Mutational analysis of a minibinder against a DUF6848 domain-containing protein

The starting design is a 90-residue minibinder that lays two helices across a largely helical surface of its target, a DUF6848 domain-containing protein from Bacillota. The structures and effects on binding described here come from computation, not experiment.

Target, possibly one domain of the full protein: MNETREEQLINAGKAAEADKKVDVEALKKKYAASEEKVYTVVTTVQVDDETEDEFTFLFKKPKAASYDRYVKTMSNSVTKASKSFAFDNIIDEQRDMLKETVEEYPAITISLADKLLRMLGLADTTSVKKL

Starting design: SKLKKKMKKLRKKINKVFNVIMALYKVMIGLQAQEDFIIKNGIKDKKKLKEIRKSKKAVAKEMEKYFKKLLKLQEELDKVKAADDDDDDD

Here is the predicted structure of the unmutated complex.
Amino acid sequence: MNETREEQLINAGKAAEADKKVDVEALKKKYAASEEKVYTVVTTVQVDDETEDEFTFLFKKPKAASYDRYVKTMSNSVTKASKSFAFDNIIDEQRDMLKETVEEYPAITISLADKLLRMLGLADTTSVKKL
Amino acid sequence: SKLKKKMKKLRKKINKVFNVIMALYKVMIGLQAQEDFIIKNGIKDKKKLKEIRKSKKAVAKEMEKYFKKLLKLQEELDKVKAADDDDDDD
Repeated sequence: MNETREEQLINAGKAAEADKKVDVEALKKKYAASEEKVYTVVTTVQVDDETEDEFTFLFKKPKAASYDRYVKTMSNSVTKASKSFAFDNIIDEQRDMLKETVEEYPAITISLADKLLRMLGLADTTSVKKL
Repeated sequence: SKLKKKMKKLRKKINKVFNVIMALYKVMIGLQAQEDFIIKNGIKDKKKLKEIRKSKKAVAKEMEKYFKKLLKLQEELDKVKAADDDDDDD
């Protein structure tokens, strides 16, 4: 029963380690040259008392329909709604990285949803993009 | 100018509404954590689960109201910004 899932975890770990850091800088350049507005979201997860992992994701600014869907579905499960909200808005190239990260650190979806919600409050200030 | 004063007022209102949304969101996160704790630990308290789920629905309805208000204020701010560009702010 657990053999297939253990193989998936091992394979995901290998691919994720090899590709993640190099791809982020290339993706930033790609989207900086495109017409699509993409936002860098950096979040940390405390793995234990002494260790934090840092994750960098690129998100499209959520459209009103995505926010509406998040609010309408969160009463059923905040975790599921936050996951869907993040996957609605992640750039296509990072979907697998997000999937692997969420499987290892499910609480990250709440942190990411917080950041996506904050884009509502900062929509019209140009001084917001830093950090 | 009068348009800049109006924009400042709108940004202040937007900030207030946004803070309410974020406060409601944090309440929702807490309710979800309580529900998750009950389910994960096999606590058999159907009454408490029902209360938490009712509260989550009420919080989500409040959040929806404030999201609609926020979107309206942002649309109004966009109109004032467009008028400011046409009216010569120097």

On the binder's first helix, F18 rests against target R118 and G121, and M22 against target L117 and R118. Binder Y25 hydrogen-bonds to target Y70 and also contacts M74, D114 and L117. Further along, binder M28 covers target M74, S75 and V78, while binder I29 and Q32 both meet V78, the glutamine bonding to its backbone.

On the second helix, K56 and Q74 hydrogen-bond to the backbone of target S75 and L120, respectively. Between them, binder M63 lies on target V71 and M74, binder F67 on target Y67 and L120, and binder L70 on that same leucine. Binder E64 forms a salt bridge with target K72 while close to the like-charged target D68, and binder K81 pairs with target D124. Each mutant is built from, and compared with, the best design so far, called the incumbent.

(1) Q74N, in the second helix, leaves predicted binding essentially unchanged. Asparagine keeps the amide but is one methylene shorter, and it loses the hydrogen bond to the backbone of target L120. Elsewhere, binder L71 gains contact with target A64 and binder I29 leaves target V78. The bond may contribute little, or the new packing may offset its loss. The starting design remains the incumbent.

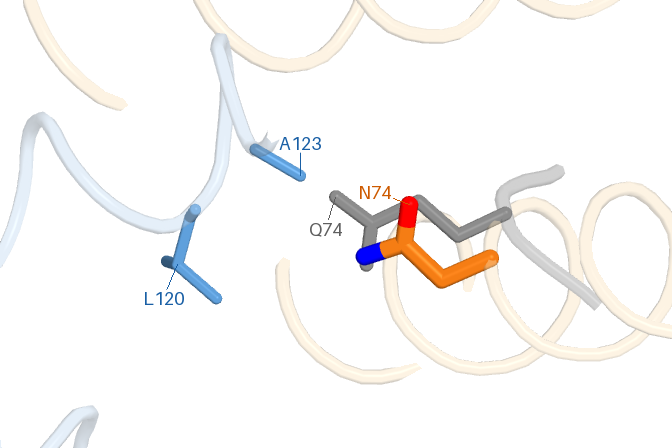
Q74N beside target L120 and A123, with the old side chain in gray, the new one in orange and target residues in blue. Each close-up shows one of several predicted models, with close polar atoms joined by dashes; the discussion ignores those that don't recur across predictions.

(2) D36E+F67A is predicted to be strongly deleterious and is discarded. Binder D36, on the first helix, has no stable contact with the target, whereas F67 covers target Y67 and L120. The mutant cannot be placed reliably, so its contacts are unknown. Loss of hydrophobic bulk at position 67 is the likelier cause, although the two mutations are not separated.

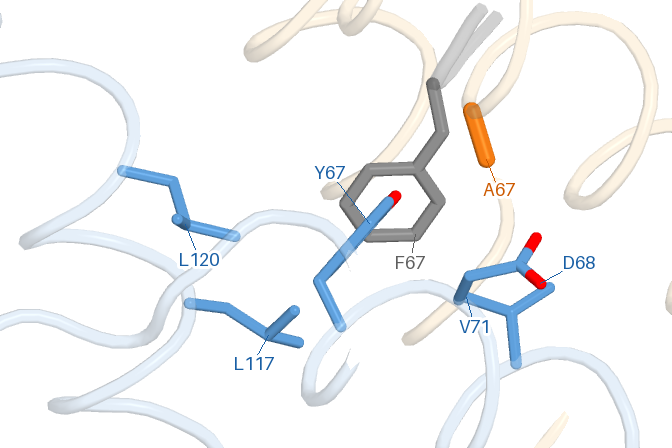
F67A with target Y67, D68, V71, L117 and L120.

(3) With M22T, predicted binding is reduced. The first-helix methionine reaches target L117 and R118, but no dependable arrangement emerges for the threonine mutant. A short, polar, β-branched residue plausibly covers this surface less well, and it is also less suited to a helix. M22 is retained.

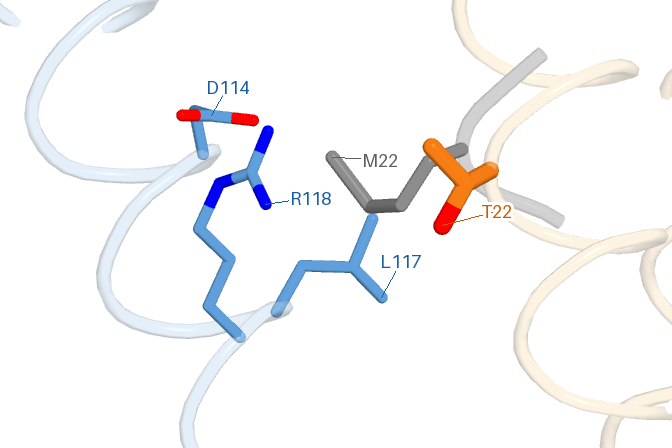
M22T with target D114, L117 and R118.

(4) The second-helix pair E64K+L70Y is predicted to be neutral and is not adopted. Binder K64 gives up the salt bridge to target K72 but escapes the repulsion from target D68, and it lies against V71 and K72. The new tyrosine keeps the contact with target L120 and bonds to its backbone, while binder Q74 loses its own bond there and binder I29 leaves target V78. These gains and losses may roughly cancel.

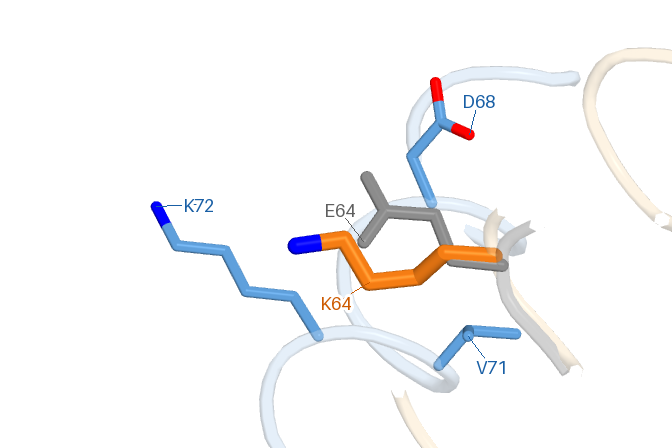
E64K with target D68, V71 and K72.

(5) I29M+Q32L+L77H is far inferior by the score and is rejected. In the incumbent, I29 and Q32 both meet target V78, while L77, on the second helix, only grazes target D124. Leucine cannot reproduce the side-chain hydrogen bond of Q32, which offers one explanation. With no trustworthy model of the complex and three simultaneous mutations, however, the loss cannot be assigned.

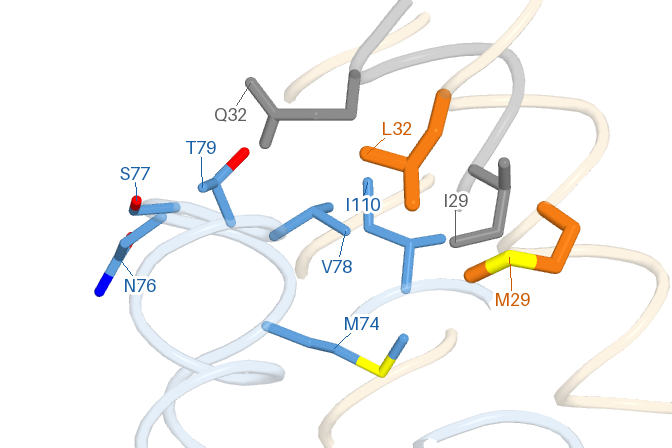
Q32L and I29M near target M74, S77, V78 and I110.

(6) Q32R alone is predicted to be very harmful. Glutamine fits against target V78 and bonds to its backbone, whereas the arginine mutant has no well-defined placement. Arginine can also donate hydrogen bonds, so its extra length or positive charge is presumably what suits this site poorly. The incumbent keeps Q32.

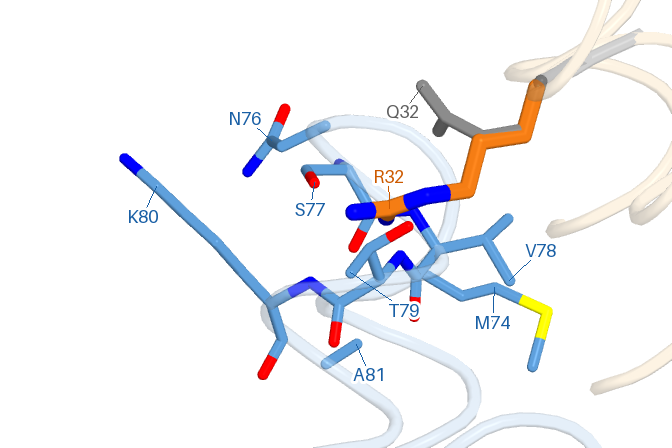
Q32R, with the mutant laid onto the earlier design's pose, near target M74, S77, V78 and K80.

(7) L71Y improves predicted binding. The second-helix leucine only brushes target A64, but tyrosine settles against both A64 and Y67 of the target. The larger ring appears to reach surface that leucine leaves uncovered, outweighing the loss of contact between binder I29 and target V78. This mutant becomes the incumbent.

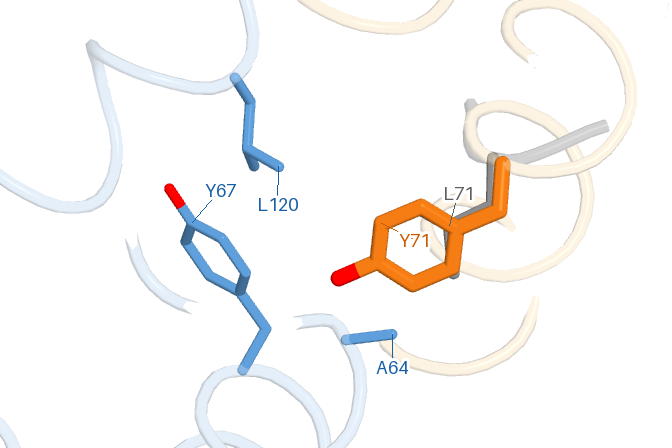
L71Y with target A64, Y67 and L120.

(8) F18L+D78A is predicted to be beneficial, and both mutations are carried forward. In the incumbent, F18 contacts target R118, L120 and G121, of which leucine keeps only R118. Binder position 78, on the second helix, has no persistent contact as either aspartate or alanine. The contacts therefore do not explain the gain. Both new residues favor helix formation, which may help, but neither is tested alone.

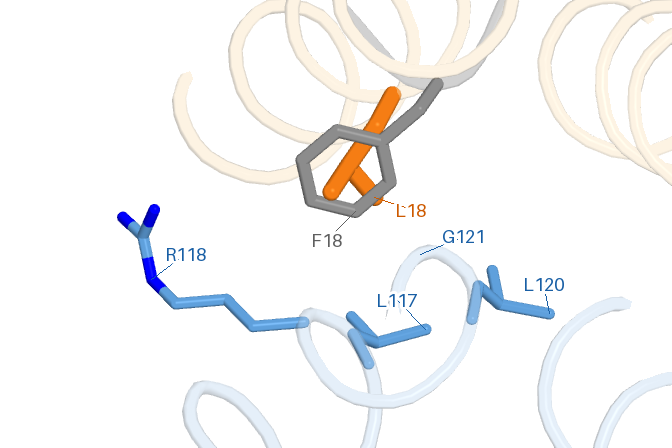
F18L with target L117, R118, L120 and G121.

(9) F67L is superior by the score and joins the incumbent. The phenylalanine contacts target Y67, V71, L117 and L120, while leucine lies against Y67, D68 and L120. Binder L18 now reaches target L120, as binder Y71 loses that residue and binder E64 loses target V71. A smaller aliphatic side chain may let the neighbors fit better around L120 while preserving hydrophobic cover that the alanine of mutant 2 could not supply.

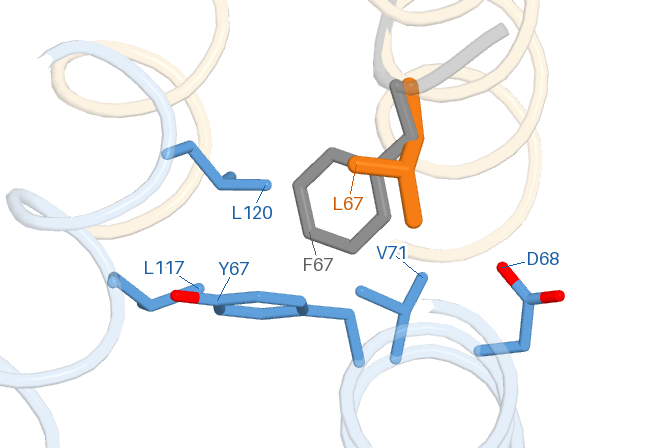
F67L with target Y67, D68, V71, L117 and L120.

(10) E64D is predicted to be harmless but offers no gain, so E64 stays. Glutamate touches target K72, whereas the shorter aspartate loses this contact and puts its charge near target D68. Together with the charge reversal in mutant 4, this suggests that the interface depends little on binder position 64.

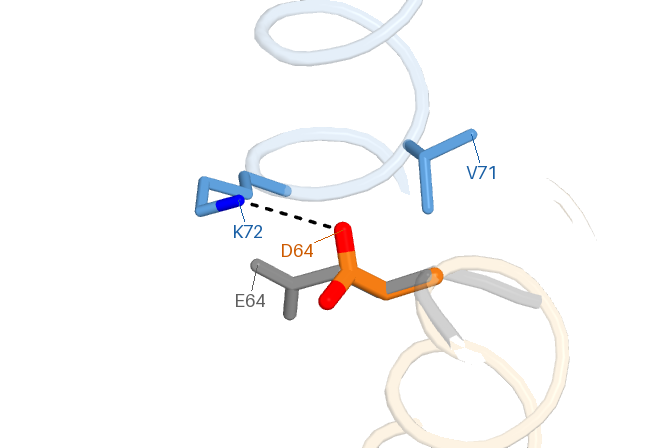
E64D with target V71 and K72.

(11) Predicted binding is sharply reduced by K56N, which is not kept. Asparagine still bonds to the backbone of target S75 but lacks the lysine's packing against that residue. Binder Q32 gains bonds to the backbone of target M74 and S75 and a contact with S77, while binder L18 loses target L120. The reach or charge of lysine may matter beyond its hydrogen bond, and the added bonds evidently do not compensate.

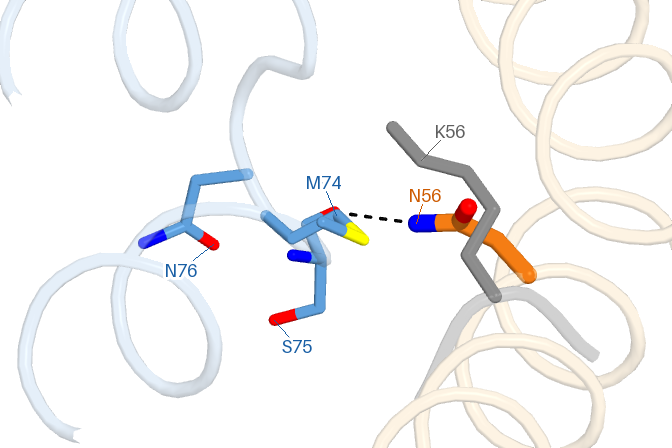
K56N with target M74, S75 and N76.

(12) Q32N+L70Y is predicted to be highly deleterious, and the incumbent stands. Binder position 32 loses its bond and packing with target V78, position 70 loses target L120, and neither finds a lasting new partner. The binder shifts, breaking the bonds from its K56 and Q74 to the target backbone and separating its L67 from target D68. Either the shorter amide or the bulkier ring could start this displacement.

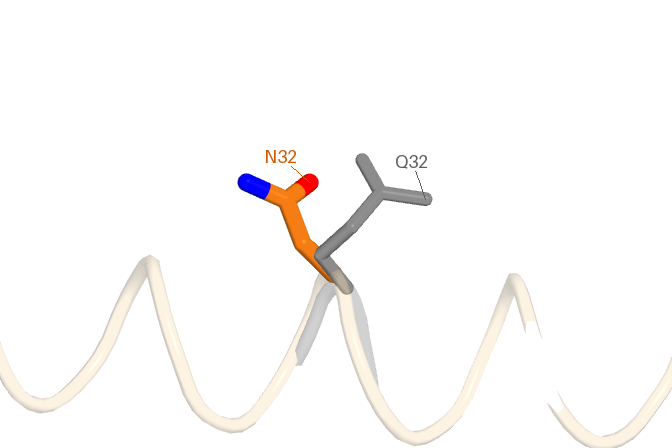
Q32N, with the old binder laid onto the new pose and no target residue close enough to be drawn.

(13) L70Y by itself is far inferior by the score and is also dropped. Leucine sits on target L120, but with tyrosine the binder adopts a different pose in which this position has no stable contact. L70Y could thus account for the preceding result without Q32N. Its tolerance in mutant 4 points to a dependence on context: that mutant carries E64K and lacks the mutations adopted since, including the nearby L71Y and F67L, which may change how the ring can be accommodated.

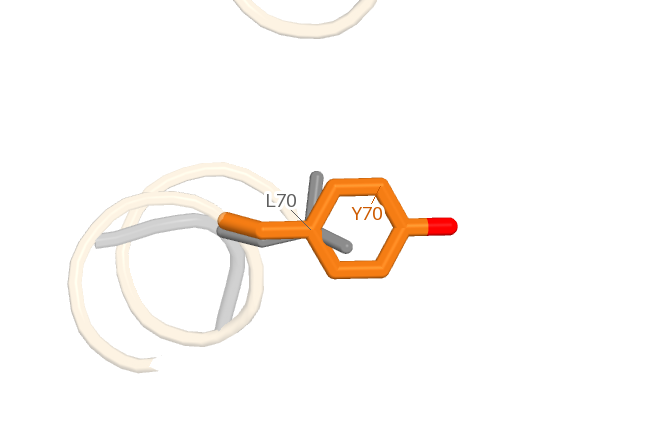
L70Y, with the old binder laid onto the new pose and no target residue near enough to appear.

(14) With M7I+Y25N+L70I, predicted binding is improved, and all three mutations enter the incumbent. Binder position 7, on the first helix, has no regular contact before or after. Binder N25 preserves the hydrogen bond to target Y70 and the contact with L117, but no longer lies against target Y70, M74 or D114. Binder I70 stays on target L120. Meanwhile, binder M22 gains target D114, binder I29 gains target I110, and binder L67 exchanges target D68 for V71. Removing the ring at position 25 may let the neighbors settle closer, though no single mutation can be credited.

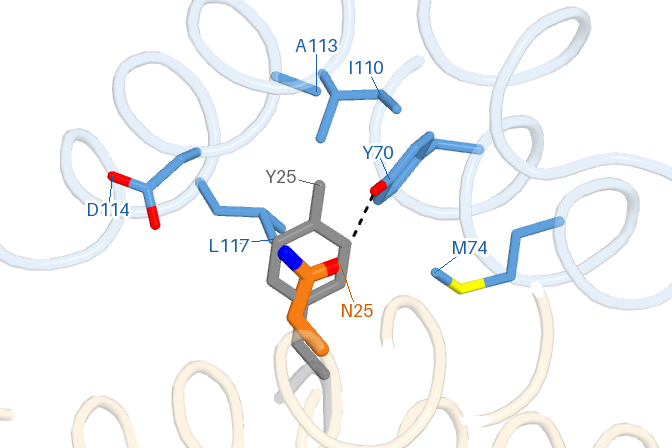
Y25N with target Y70, M74, I110, D114 and L117.

(15) M28S is predicted to be neutral and is not carried forward. The first-helix methionine covers target M74 and S75, while serine only skims M74 and V78. Binder K56 gains a bond to the backbone of target N76, binder A60 meets target M74, and binder M63 reaches target L117. The second helix seems to make up for the lost packing.

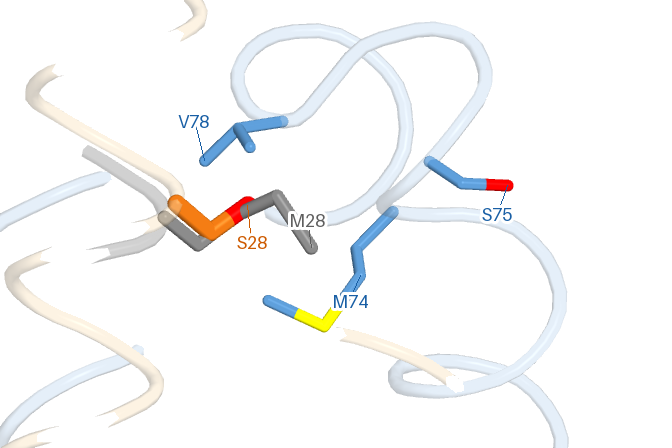
M28S with target M74, S75 and V78.

(16) M28A+K79E leaves predicted binding about the same, and the incumbent is unchanged. Like serine, alanine makes only glancing contact with target M74 and V78, and binder K56 and A60 again gain target N76 and M74, respectively. Binder Y71 loses its packing against target D68, and position 79, on the second helix, engages the target with neither charge. The similar response to two small residues suggests that bulk at position 28 is dispensable.

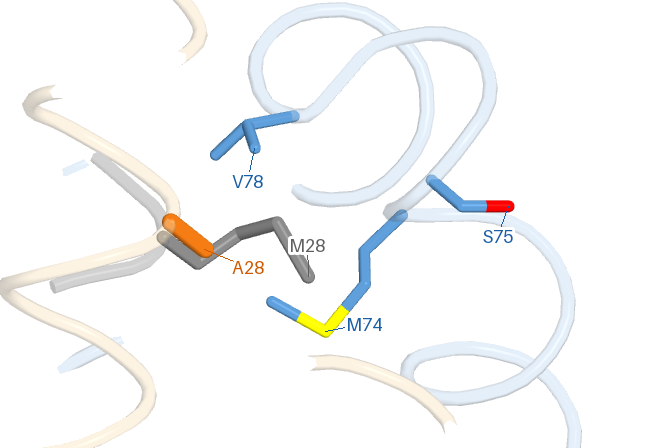
M28A with target M74, S75 and V78.

(17) M63W is predicted to be harmful and is rejected. Tryptophan keeps the second-helix methionine's contacts with target V71 and M74 and adds target Y70. Binder I29 moves from target I110 to V78, binder I21 replaces L18 on target L120, and binder L67 gains target D68, but binder Q32 loses its bond to the V78 backbone. The rigid indole may be too large for this central site, gaining local contact at the expense of the surrounding fit.

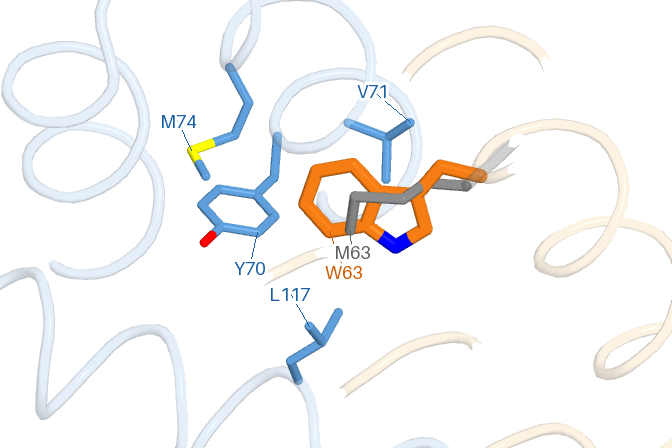
M63W with target Y70, V71, M74 and L117.

The best design overall is mutant 14, which carries M7I+F18L+Y25N+F67L+L70I+L71Y+D78A relative to the start. Its predicted binding is greatly improved over the starting design, and its interface is modelled with confidence.

Final design: SKLKKKIKKLRKKINKVLNVIMALNKVMIGLQAQEDFIIKNGIKDKKKLKEIRKSKKAVAKEMEKYLKKIYKLQEELAKVKAADDDDDDD

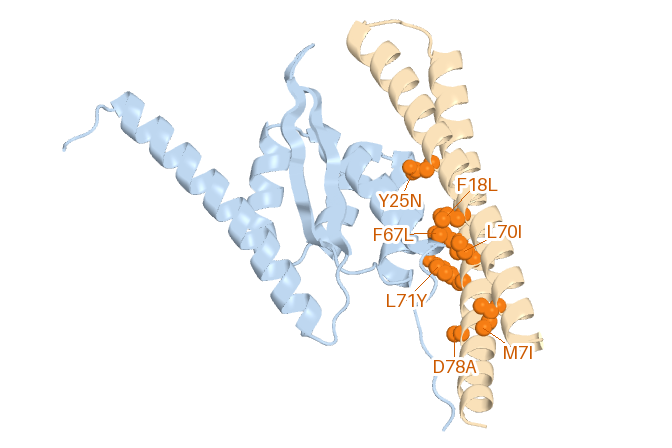
The whole final complex, with the target in pale blue, the binder in pale orange and side chains that differ from the start as orange spheres.

Against this target, the predictions favor a core of medium-sized, nonaromatic hydrophobic side chains. Binder L18 and M22 cover the region of target L117, R118 and L120, binder M63 lies on target V71 and M74, and binder L67 and I70 meet at target L120. An aromatic residue is favored at binder position 71, where tyrosine in the final model hydrogen-bonds to target D68 and the backbone of A64. Among the polar positions, the predictions favor glutamine at 32 and lysine at 56, which combine packing with backbone hydrogen bonds at target V78 and S75. At binder position 25, asparagine suffices to bond to target Y70.

Binder positions 28, 64 and 74 tolerate the substitutions tried. The predictions argue against threonine at 22, arginine at 32, asparagine at 56, tryptophan at 63 and, in the later background, tyrosine at 70. Alanine at 67 is also suspect, although it is seen only in combination. Overall, they favor side chains sized to preserve the fit of both helices over those that merely add contacts.